User: The target is the ATP-binding protein of a macrolide ABC transporter, and the binder is a 121-residue nanobody.

Target sequence: MIELKGVKKIYQMDHVKVAALRGIDLKIEEGEYVAIMGPSGSGKSTLMHIIGCLDRPTEGLYIFRNTPVHELTEEKLAEIRRDRVGFVFQNFNLLPRITARENVELPMIYKGIKAKERHQRAVELLRKVGLGARVNHKPTELSGGERQRVAIARALANEPDIILADEPTGNLDTKTEEEILKIFDQLWDEGKTIIVVTHDPEVAAHAKRIIHIRDGKIVD

Starting binder: EVQLVESGGGLVKPGGSLRLSCAASGFSISNYIMAWFRQAPGKEREFVSAITPDGRTSYVDSVKGRFTISRDNAKNSLYLQMNSLRAEDTAVYYCAAFLLRGSYIPEKDYWGQGTLVTVSS

Co-folded model of the target and the binder:
């Protein structure tokens, strides 16, 4: 599904180069549950942005389902993000003035899904994450755990190839964190491919494979 | 200053037509999902229609075939042509804009103050 070969990310700052990634070789298969773990400054966020097509490698190859992502135009990258990647972020990224259901519908509106179909799918996804009674609530009426459940439902809306989660429980208490991680466990049991970026060993322990990154390189 | 300003509302008889306009300022609508919502007295706000940056449209079933959404990016404006109006269409109509960065990260939502449409004999 995902293949990185010799991937580097180098920033040019004045007279110096800063190498955020220094040669990443990584292959992730369909149906894996992978954690990318490392401290602040390790390059884990840079790696996540490249995998999620938010940024490009400076050097190296990135193949996503036989598509050479490193060669794509920005328009084609945006299509991959829309159609193939579902994102869950620490800060939820919900629009506060629309309902939970309307937030889940947004990616489907962007993809051109018809109103009746996307309404039905959004309700089904919210029920799946335990929010069937709150589909018409706005994010300001929801707890942090409920907001993250909405974000997970939104991530599933366009039937993505991967779910990419960046510190998905970082703003949640321990009990709520457990509930959210169980949802990821269930998605994996259903055959979803899940990639979690985290610094927390307890979050990483839910993954079936842990990749450690330090100073821009995968370490073991 | 970001603004969405609706106009074109008013009183119309059943079977009549109105054309709503929404003028945007302070940002370009080109990369936004543009939408119309409406709120009838005593009811929750509901989706009416949306149009994507590349021109794909969707409508709630109750207005399909009667309403037409369109956008004019050069004029930074959104429109709703409403035909065959019914009493049930009486509501305040709101213009909304949604930005999804990279097609998946909701980033901004902007809303107008609304324009009243009354369909009555």
């Amino acid at each position: 599904m995902i293949e990185l070969k010799g991937v580097k990310k180098i920033y040019q700052m004045d007279h110096v180069k800063v190498a955020a990634l220094r040669g990443i070789d990584l292959k992730i298969e369909e149906g894996e549950y992978v954690a990318i773990m490392g401290p602040s400054g390790s390059g884990k966020s840079t790696l996540m942005h490249i995998i999620g097509c938010l940024d490009r490698p400076t050097e190296g190859l990135y193949i996503f389902r036989n598509t050479p992502v490193h060669e794509l135009t920005e328009e084609k990258l945006a299509e991959i993000r829309r159609d193939r990647v579902g994102f869950v972020f620490q800060n939820f990224n919900l629009l506060p003035r629309i309902t939970a259901r309307e937030n889940v519908e947004l990616p489907m509106i962007y993809k051109g899904i018809k109103a009746k179909e996307r309404h039905q799918r959004a309700v089904e996804l919210l029920r799946k994450v335990g929010l069937g009674a709150r589909v018409n609530h706005k994010p300001t009426e929801l707890s942090g755990g409920e907001r993250q459940r909405v974000a997970i439902a939104r991530a599933l809306a366009n039937e993505p190839d991967i779910i990419l989660a960046d510190e998905p429980t970082g703003n949640l208490d321990t009990k709520t964190e457990e509930e959210i991680l169980k949802i990821f466990d269930q998605l994996w049991d259903e055959g979803k491919t899940i990639i979690v970026v985290t610094h927390d060993p307890e979050v990483a322990a839910h993954a079936k494979r842990i990749i450690h990154i330090r100073d821009g390189k995968i370490v073991d | 200053e970001v603004q969405l300003v609706e106009s074109g509302g008013g009183l119309v008889k059943p079977g009549g037509s109105l054309r709503l306009s929404c003028a945007a300022s302070g940002f370009s609508i080109s990369n936004y999902i543009m939408a119309w919502f409406r709120q009838a007295p005593g009811k929750e706000r509901e989706f009416v229609s949306a149009i994507t940056p590349d021109g794909r449209t969707s409508y709630v079933d109750s207005v399909k075939g009667r309403f037409t959404i369109s956008r004019d990016n050069a004029k930074n404006s959104l429109y709703l042509q409403m035909n065959s109006l019914r009493a049930e269409d009486t509501a305040v109509y709101y213009c909304a804009a949604f930005l999804l960065r990279g097609s998946y990260i909701p980033e901004k939502d902007y809303w107008g103050q609304g324009t009243l449409v009354t369909v009555s004999s």

Where do they meet?

Expert: The target's site combines nonpolar and aromatic residues, including L54, F87, L95, L106, I109 and Y110, with basic ones such as R81, R97 and R118. The nanobody covers it with CDR3, CDR2, a little of CDR1 and several framework residues. Numbering runs sequentially along each chain and follows no antibody scheme. All structures here are computed models, and all binding outcomes are predictions rather than measurements.

User: Call the best binder so far the reference. Does the CDR3 substitution D109E send predicted binding up, down, or leave it flat?

Expert: Up, by a large margin. Both aspartate and glutamate rest against target L95 and R97, but glutamate adds a hydrogen bond to the backbone of R97. Its extra methylene probably gives the carboxylate the reach it needs. This variant becomes the reference.

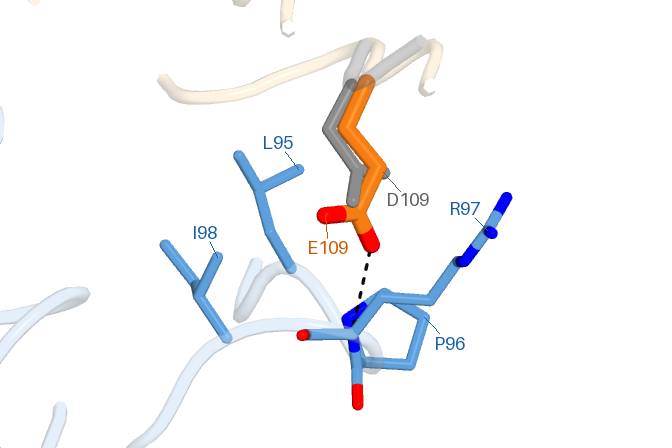
Binder substitution D109E beside target L95, P96, R97 and I98, with the old side chain gray, the new one orange and target residues blue. Each close-up shows one of several predicted models, with close polar atoms joined by dashes; the discussion ignores those that don't recur across predictions.

User: Is predicted binding lower or higher after G102F and S103G, both in CDR3?

Expert: Higher. Binder position 102 keeps its backbone hydrogen bond to target R81, and the new ring lies against target L54 and R81. Binder position 103 gives up a hydrogen bond and most of its contact with target Y110. The added nonpolar contact may outweigh that loss, but the trial cannot separate the two substitutions. Both are carried forward.

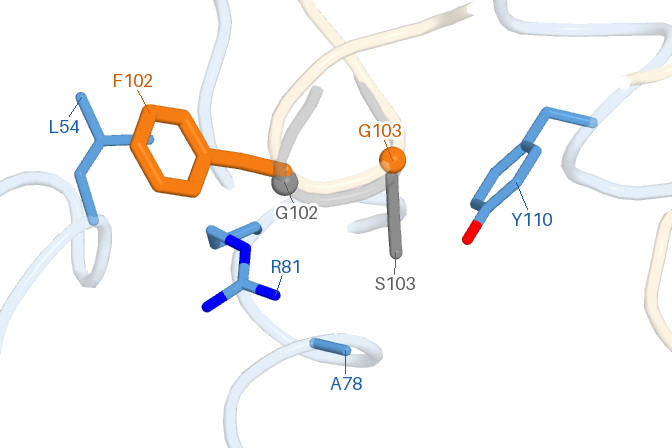
G102F and S103G with target L54, A78, R81 and Y110.

User: Is Y104V, in the same loop, expected to bind worse than the reference?

Expert: No, it is predicted to bind better. The tyrosine touches target F87 and P107, whereas valine keeps F87 and trades P107 for R81. A compact, branched side chain may fit more easily between the target's ring and the aliphatic stem of its arginine. Y104V joins the reference.

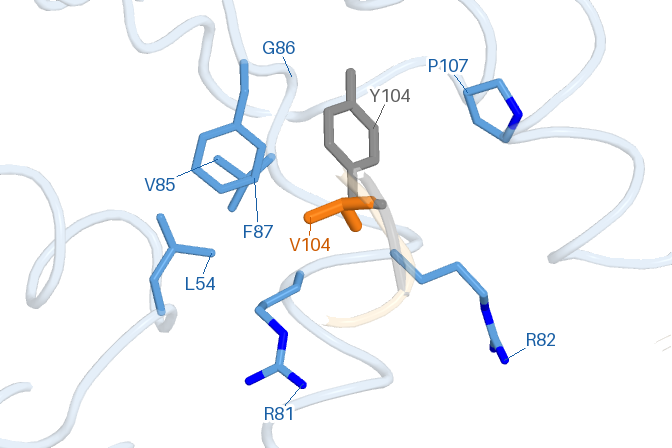
Y104V among target L54, R81, R82, V85, G86, F87 and P107.

User: Up, down, or flat for A50T in CDR2 together with F102W in CDR3?

Expert: Flat, by prediction. Threonine makes fuller contact with target I109 than alanine does, while tryptophan repeats phenylalanine's contacts with target L54 and R81. Elsewhere, gains such as a hydrogen bond from the binder's T57 backbone to target K114 come with losses, including binder F47 against target R118. These may cancel out, and neither substitution is kept.

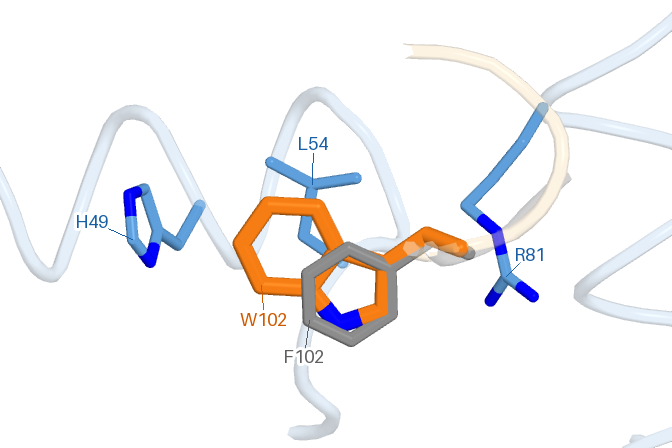
F102W near target H49, L54 and R81.

User: Does I33W in CDR1, paired with E107S in CDR3, make predicted binding lower or higher?

Expert: Much lower. Tryptophan keeps isoleucine's contacts with target I109 and Y110 and adds L106, while binder position 107 only grazes target L95 either way. However, binder R45 loses its salt bridge to target E102, and binder F47 and P53 part from target A115 and Y110, respectively. The bulky ring may displace its neighbors, though E107S could also contribute. The reference stands.

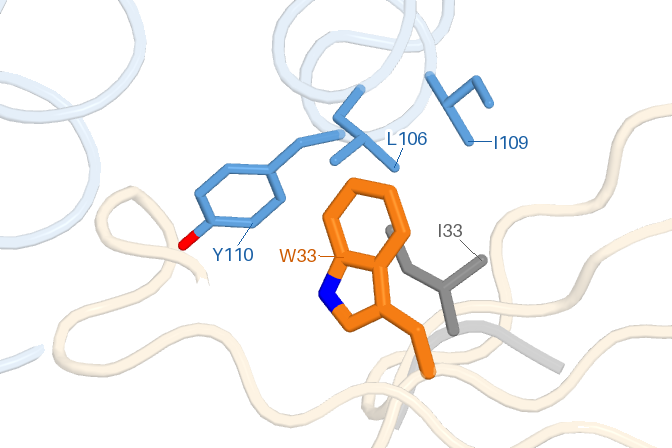
I33W with target L106, I109 and Y110.

User: Is the CDR3 variant P106D worse than the reference?

Expert: Yes, its predicted binding is far worse. Proline nestles against target L95, L106 and R154, while aspartate finds no lasting partner, even in that arginine. Contacts also shift around binder L100 and F102. A carboxylate probably suits the two leucines poorly, and removing proline may loosen the loop. Proline stays.

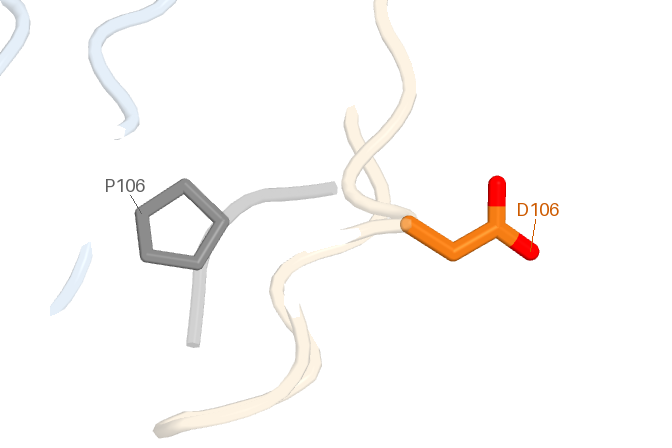
P106D with the old binder laid onto the new pose, where no target residue is close enough to be drawn.

User: Which way does F102H move predicted binding: up, down, or flat?

Expert: Flat. Like phenylalanine, histidine leans on target L54 and R81, and its backbone still hydrogen bonds to R81. Together with the tryptophan variant, this suggests that several kinds of ring can serve at this CDR3 position. The reference keeps phenylalanine.

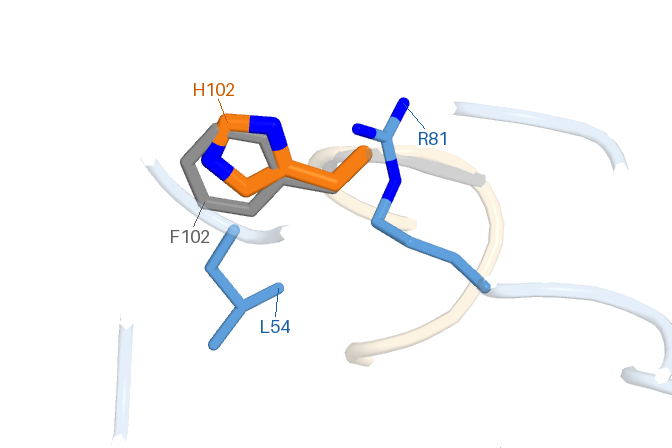
F102H beside target L54 and R81.

User: Is modeled binding lower or higher with T52Y in CDR2?

Expert: Far lower. Tyrosine retains threonine's contacts with target I109 and Y110 and even hydrogen bonds to their backbone. Around it, though, binder I33 loses target I109, binder P53 loses target Y110, and binder R56 loses its hydrogen bond to the target's K111 backbone. The larger residue seems to gain its bonds at the expense of the surrounding fit, and it is dropped.

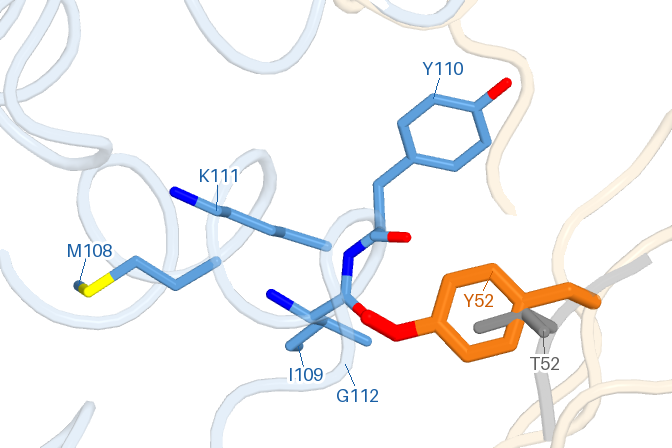
T52Y alongside target M108, I109, Y110, K111 and G112.

User: Back in CDR3, does E109L fare worse than the reference?

Expert: Yes, it is predicted to bind much more weakly. Leucine still touches target L95 and R97, but its side chain cannot form glutamate's hydrogen bond to the R97 backbone. It also removes a negative charge beside that arginine. Nonpolar contact alone appears insufficient, so glutamate stays.

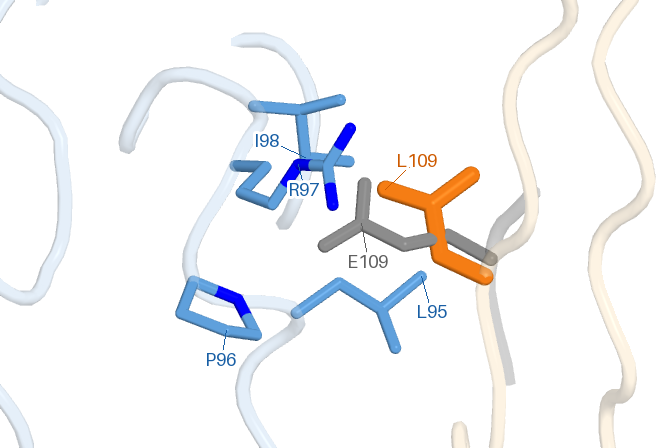
E109L with target L95, P96, R97 and I98.

User: Take V104F and E109D together. Is predicted binding up, down, or flat?

Expert: Sharply down. Phenylalanine adds target L54 to valine's contacts with R81 and F87, while binder I105 loses its own contact with that leucine. Aspartate forms a salt bridge with target R97 and hydrogen bonds to it through the binder's backbone, but glutamate's side-chain bond to the target backbone is gone. The earlier D109E result suggests that shortening this side chain is costly, leaving the effect of V104F uncertain. Neither is kept.

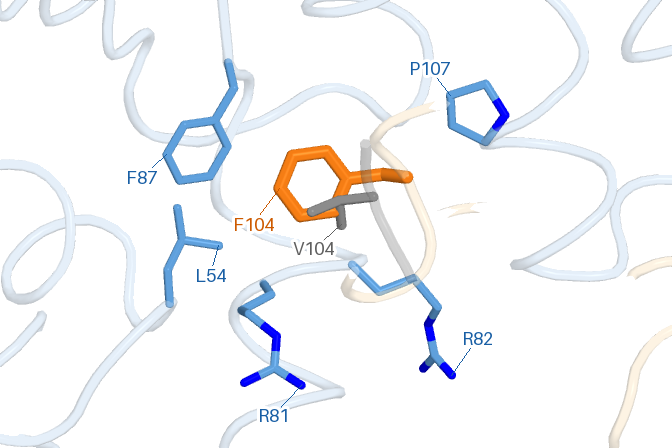
V104F among target L54, R81, R82, F87 and P107.

User: Lower or higher after R56S in CDR2 and P106V in CDR3?

Expert: Predicted binding is much lower. In the reference, binder R56 hydrogen bonds to the target's K111 backbone despite lying near the like-charged target R82, and binder P106 contacts target L95, L106 and R154. The variant cannot be placed reliably on the target, so its contacts offer no explanation and neither substitution can be singled out. The reference is unchanged.

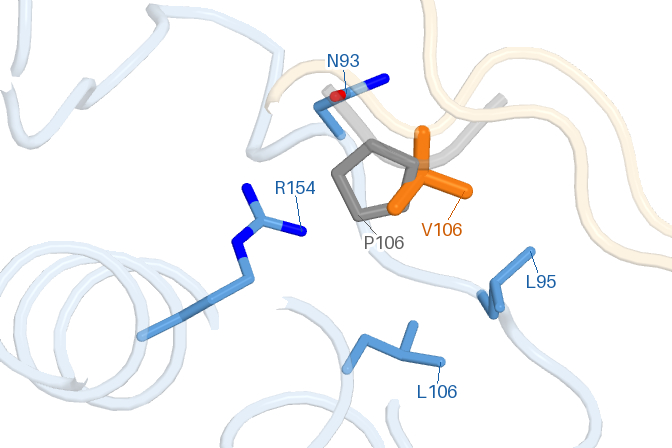
P106V with target N93, L95, L106 and R154.

User: Is E109W expected to be a worse binder than the reference?

Expert: Yes, far worse in the prediction. The model settles on no dependable arrangement, so the new contacts are unknown. Tryptophan is bulky and lacks the carboxylate that bonds to the target's R97 backbone, either of which could matter. It is set aside.

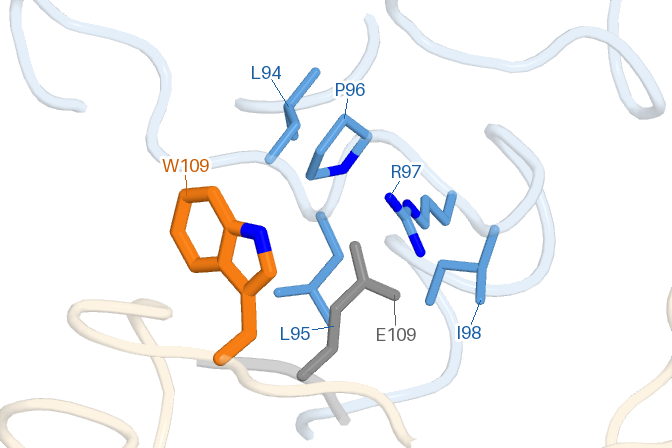
E109W near target L94, L95, P96, R97 and I98.

User: What about S58D in CDR2: up, down, or flat?

Expert: Predicted binding is flat. Serine hydrogen bonds to target R118. Aspartate makes a salt bridge there instead, touches target K114 and A115, and hydrogen bonds to the A115 backbone. The backbone of binder T57 also gains a bond to target K114. An acid looks well suited to this basic patch, and the contacts do not explain why it brings no gain. Serine remains.

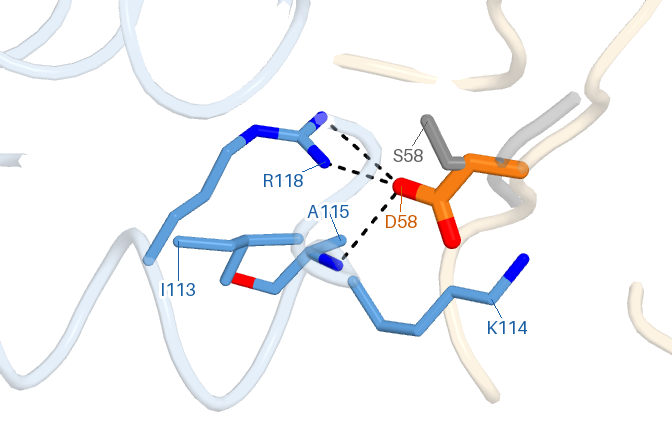
S58D beside target I113, K114, A115 and R118.

User: With R56Y and E109W combined, is computed binding lower or higher?

Expert: Lower, by a wide margin. The pair replaces two side chains that hydrogen bond to the target backbone, at K111 and R97, and no trustworthy complex emerges. Since E109W alone also fares badly, this trial says little about tyrosine at binder position 56. Neither is carried forward.

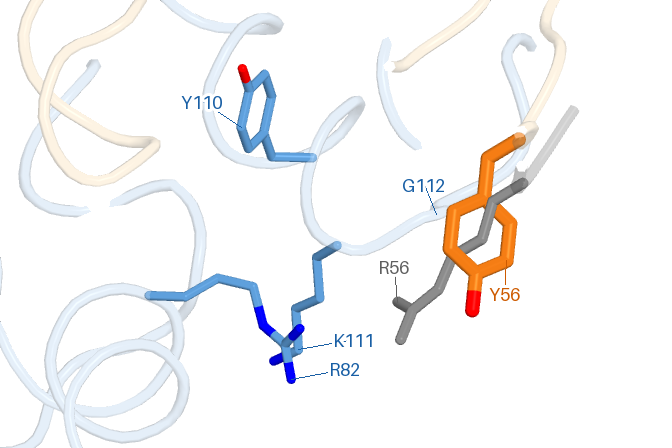
R56Y with target R82, Y110, K111 and G112.

User: Is the E109K variant worse than the reference?

Expert: Yes, it is expected to bind far more weakly. Lysine puts a positive charge where glutamate meets target L95 and R97. Repulsion from the arginine and loss of the hydrogen bond are plausible causes, but the variant's placement is too uncertain to show either. The reference holds.

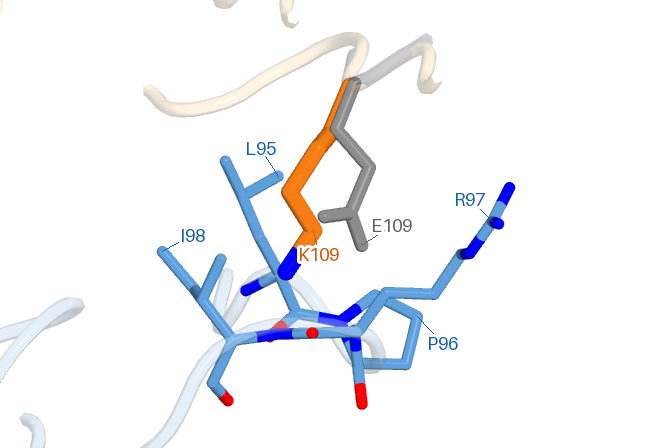
The E109K variant laid onto the earlier design's pose, with target L95, P96, R97 and I98.

User: Does E109G leave predicted binding up, down, or flat?

Expert: Down. Glycine only brushes target L95, losing both the contact with target R97 and the hydrogen bond. The drop is clear, yet smaller than with leucine, tryptophan or lysine, so an ill-suited side chain here may cost more than having none. Glutamate is retained.

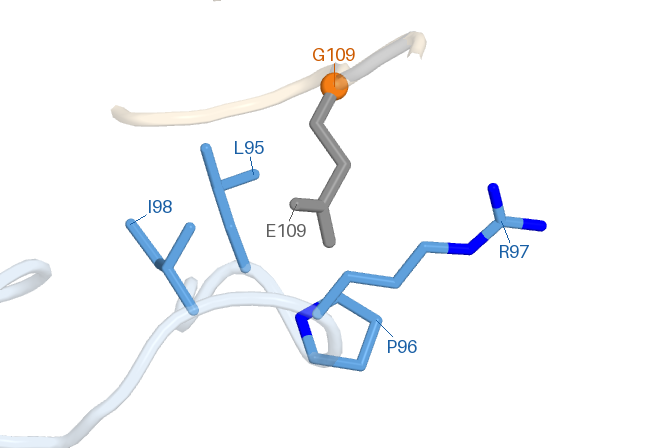
E109G beside target L95, P96, R97 and I98.

User: Is predicted binding lower or higher with Y59V in CDR2 and P106S in CDR3?

Expert: Much lower. Binder position 59 scarcely reaches target A115 with either residue. Serine keeps target L95 and gains a hydrogen bond from its backbone to target N93, but loses proline's contacts with target L106 and R154. Binder I105 also parts from target N93. This echoes P106D, although an effect of Y59V cannot be excluded. Both are left out.

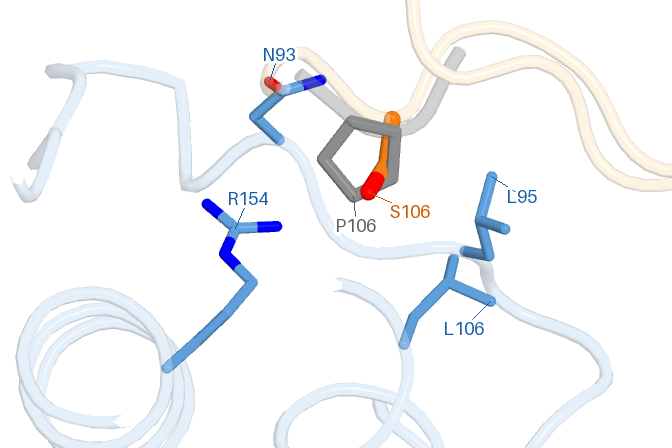
P106S with target N93, L95, L106 and R154.

User: Which design ranks best overall?

Expert: The one carrying D109E, G102F, S103G and Y104V, all in CDR3. It is predicted to bind far better than the starting nanobody, and its interface is modeled with confidence.

Its sequence: EVQLVESGGGLVKPGGSLRLSCAASGFSISNYIMAWFRQAPGKEREFVSAITPDGRTSYVDSVKGRFTISRDNAKNSLYLQMNSLRAEDTAVYYCAAFLLRFGVIPEKEYWGQGTLVTVSS

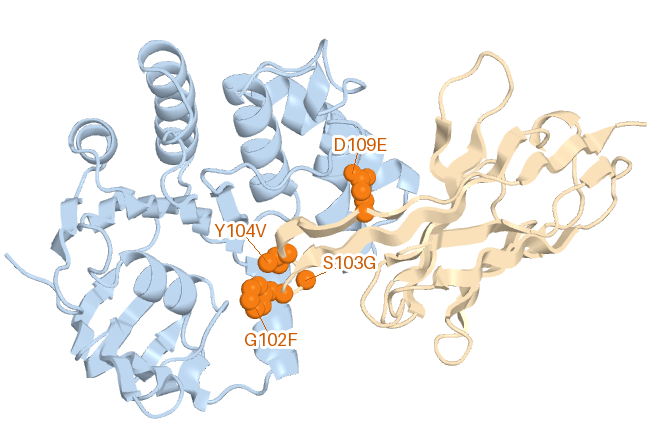
The whole final complex, with the target pale blue, the binder pale orange and the side chains that differ from the start as orange spheres.

User: What does this target want from a binder?

Expert: The predictions most clearly favor glutamate at binder position 109, an acid long enough to reach the backbone of target R97. They also favor proline at binder 106, against target L95, L106 and R154, although only the aspartate replacement is tested alone. At binder 104, compact valine is preferred over tyrosine beside target R81 and F87. A ring at binder 102 covers target L54 and R81 and is favored together with glycine at 103, with histidine serving about as well as phenylalanine.

Around these, the models favor keeping the modestly sized binder residues I33 and T52 against target I109 and Y110, while binder 58 accepts serine or aspartate near target R118. Binder F47, F98, L100, I105 and W111 supply further nonpolar contact, and binder R45 pairs with target E102, but no trial varies them.

The predictions argue against shortening, removing or reversing the charge of the side chain at binder 109, or making it nonpolar. They also disfavor replacing binder P106 and adding bulk at binder 52 and possibly 33. A new contact is best judged together with what its neighbors lose.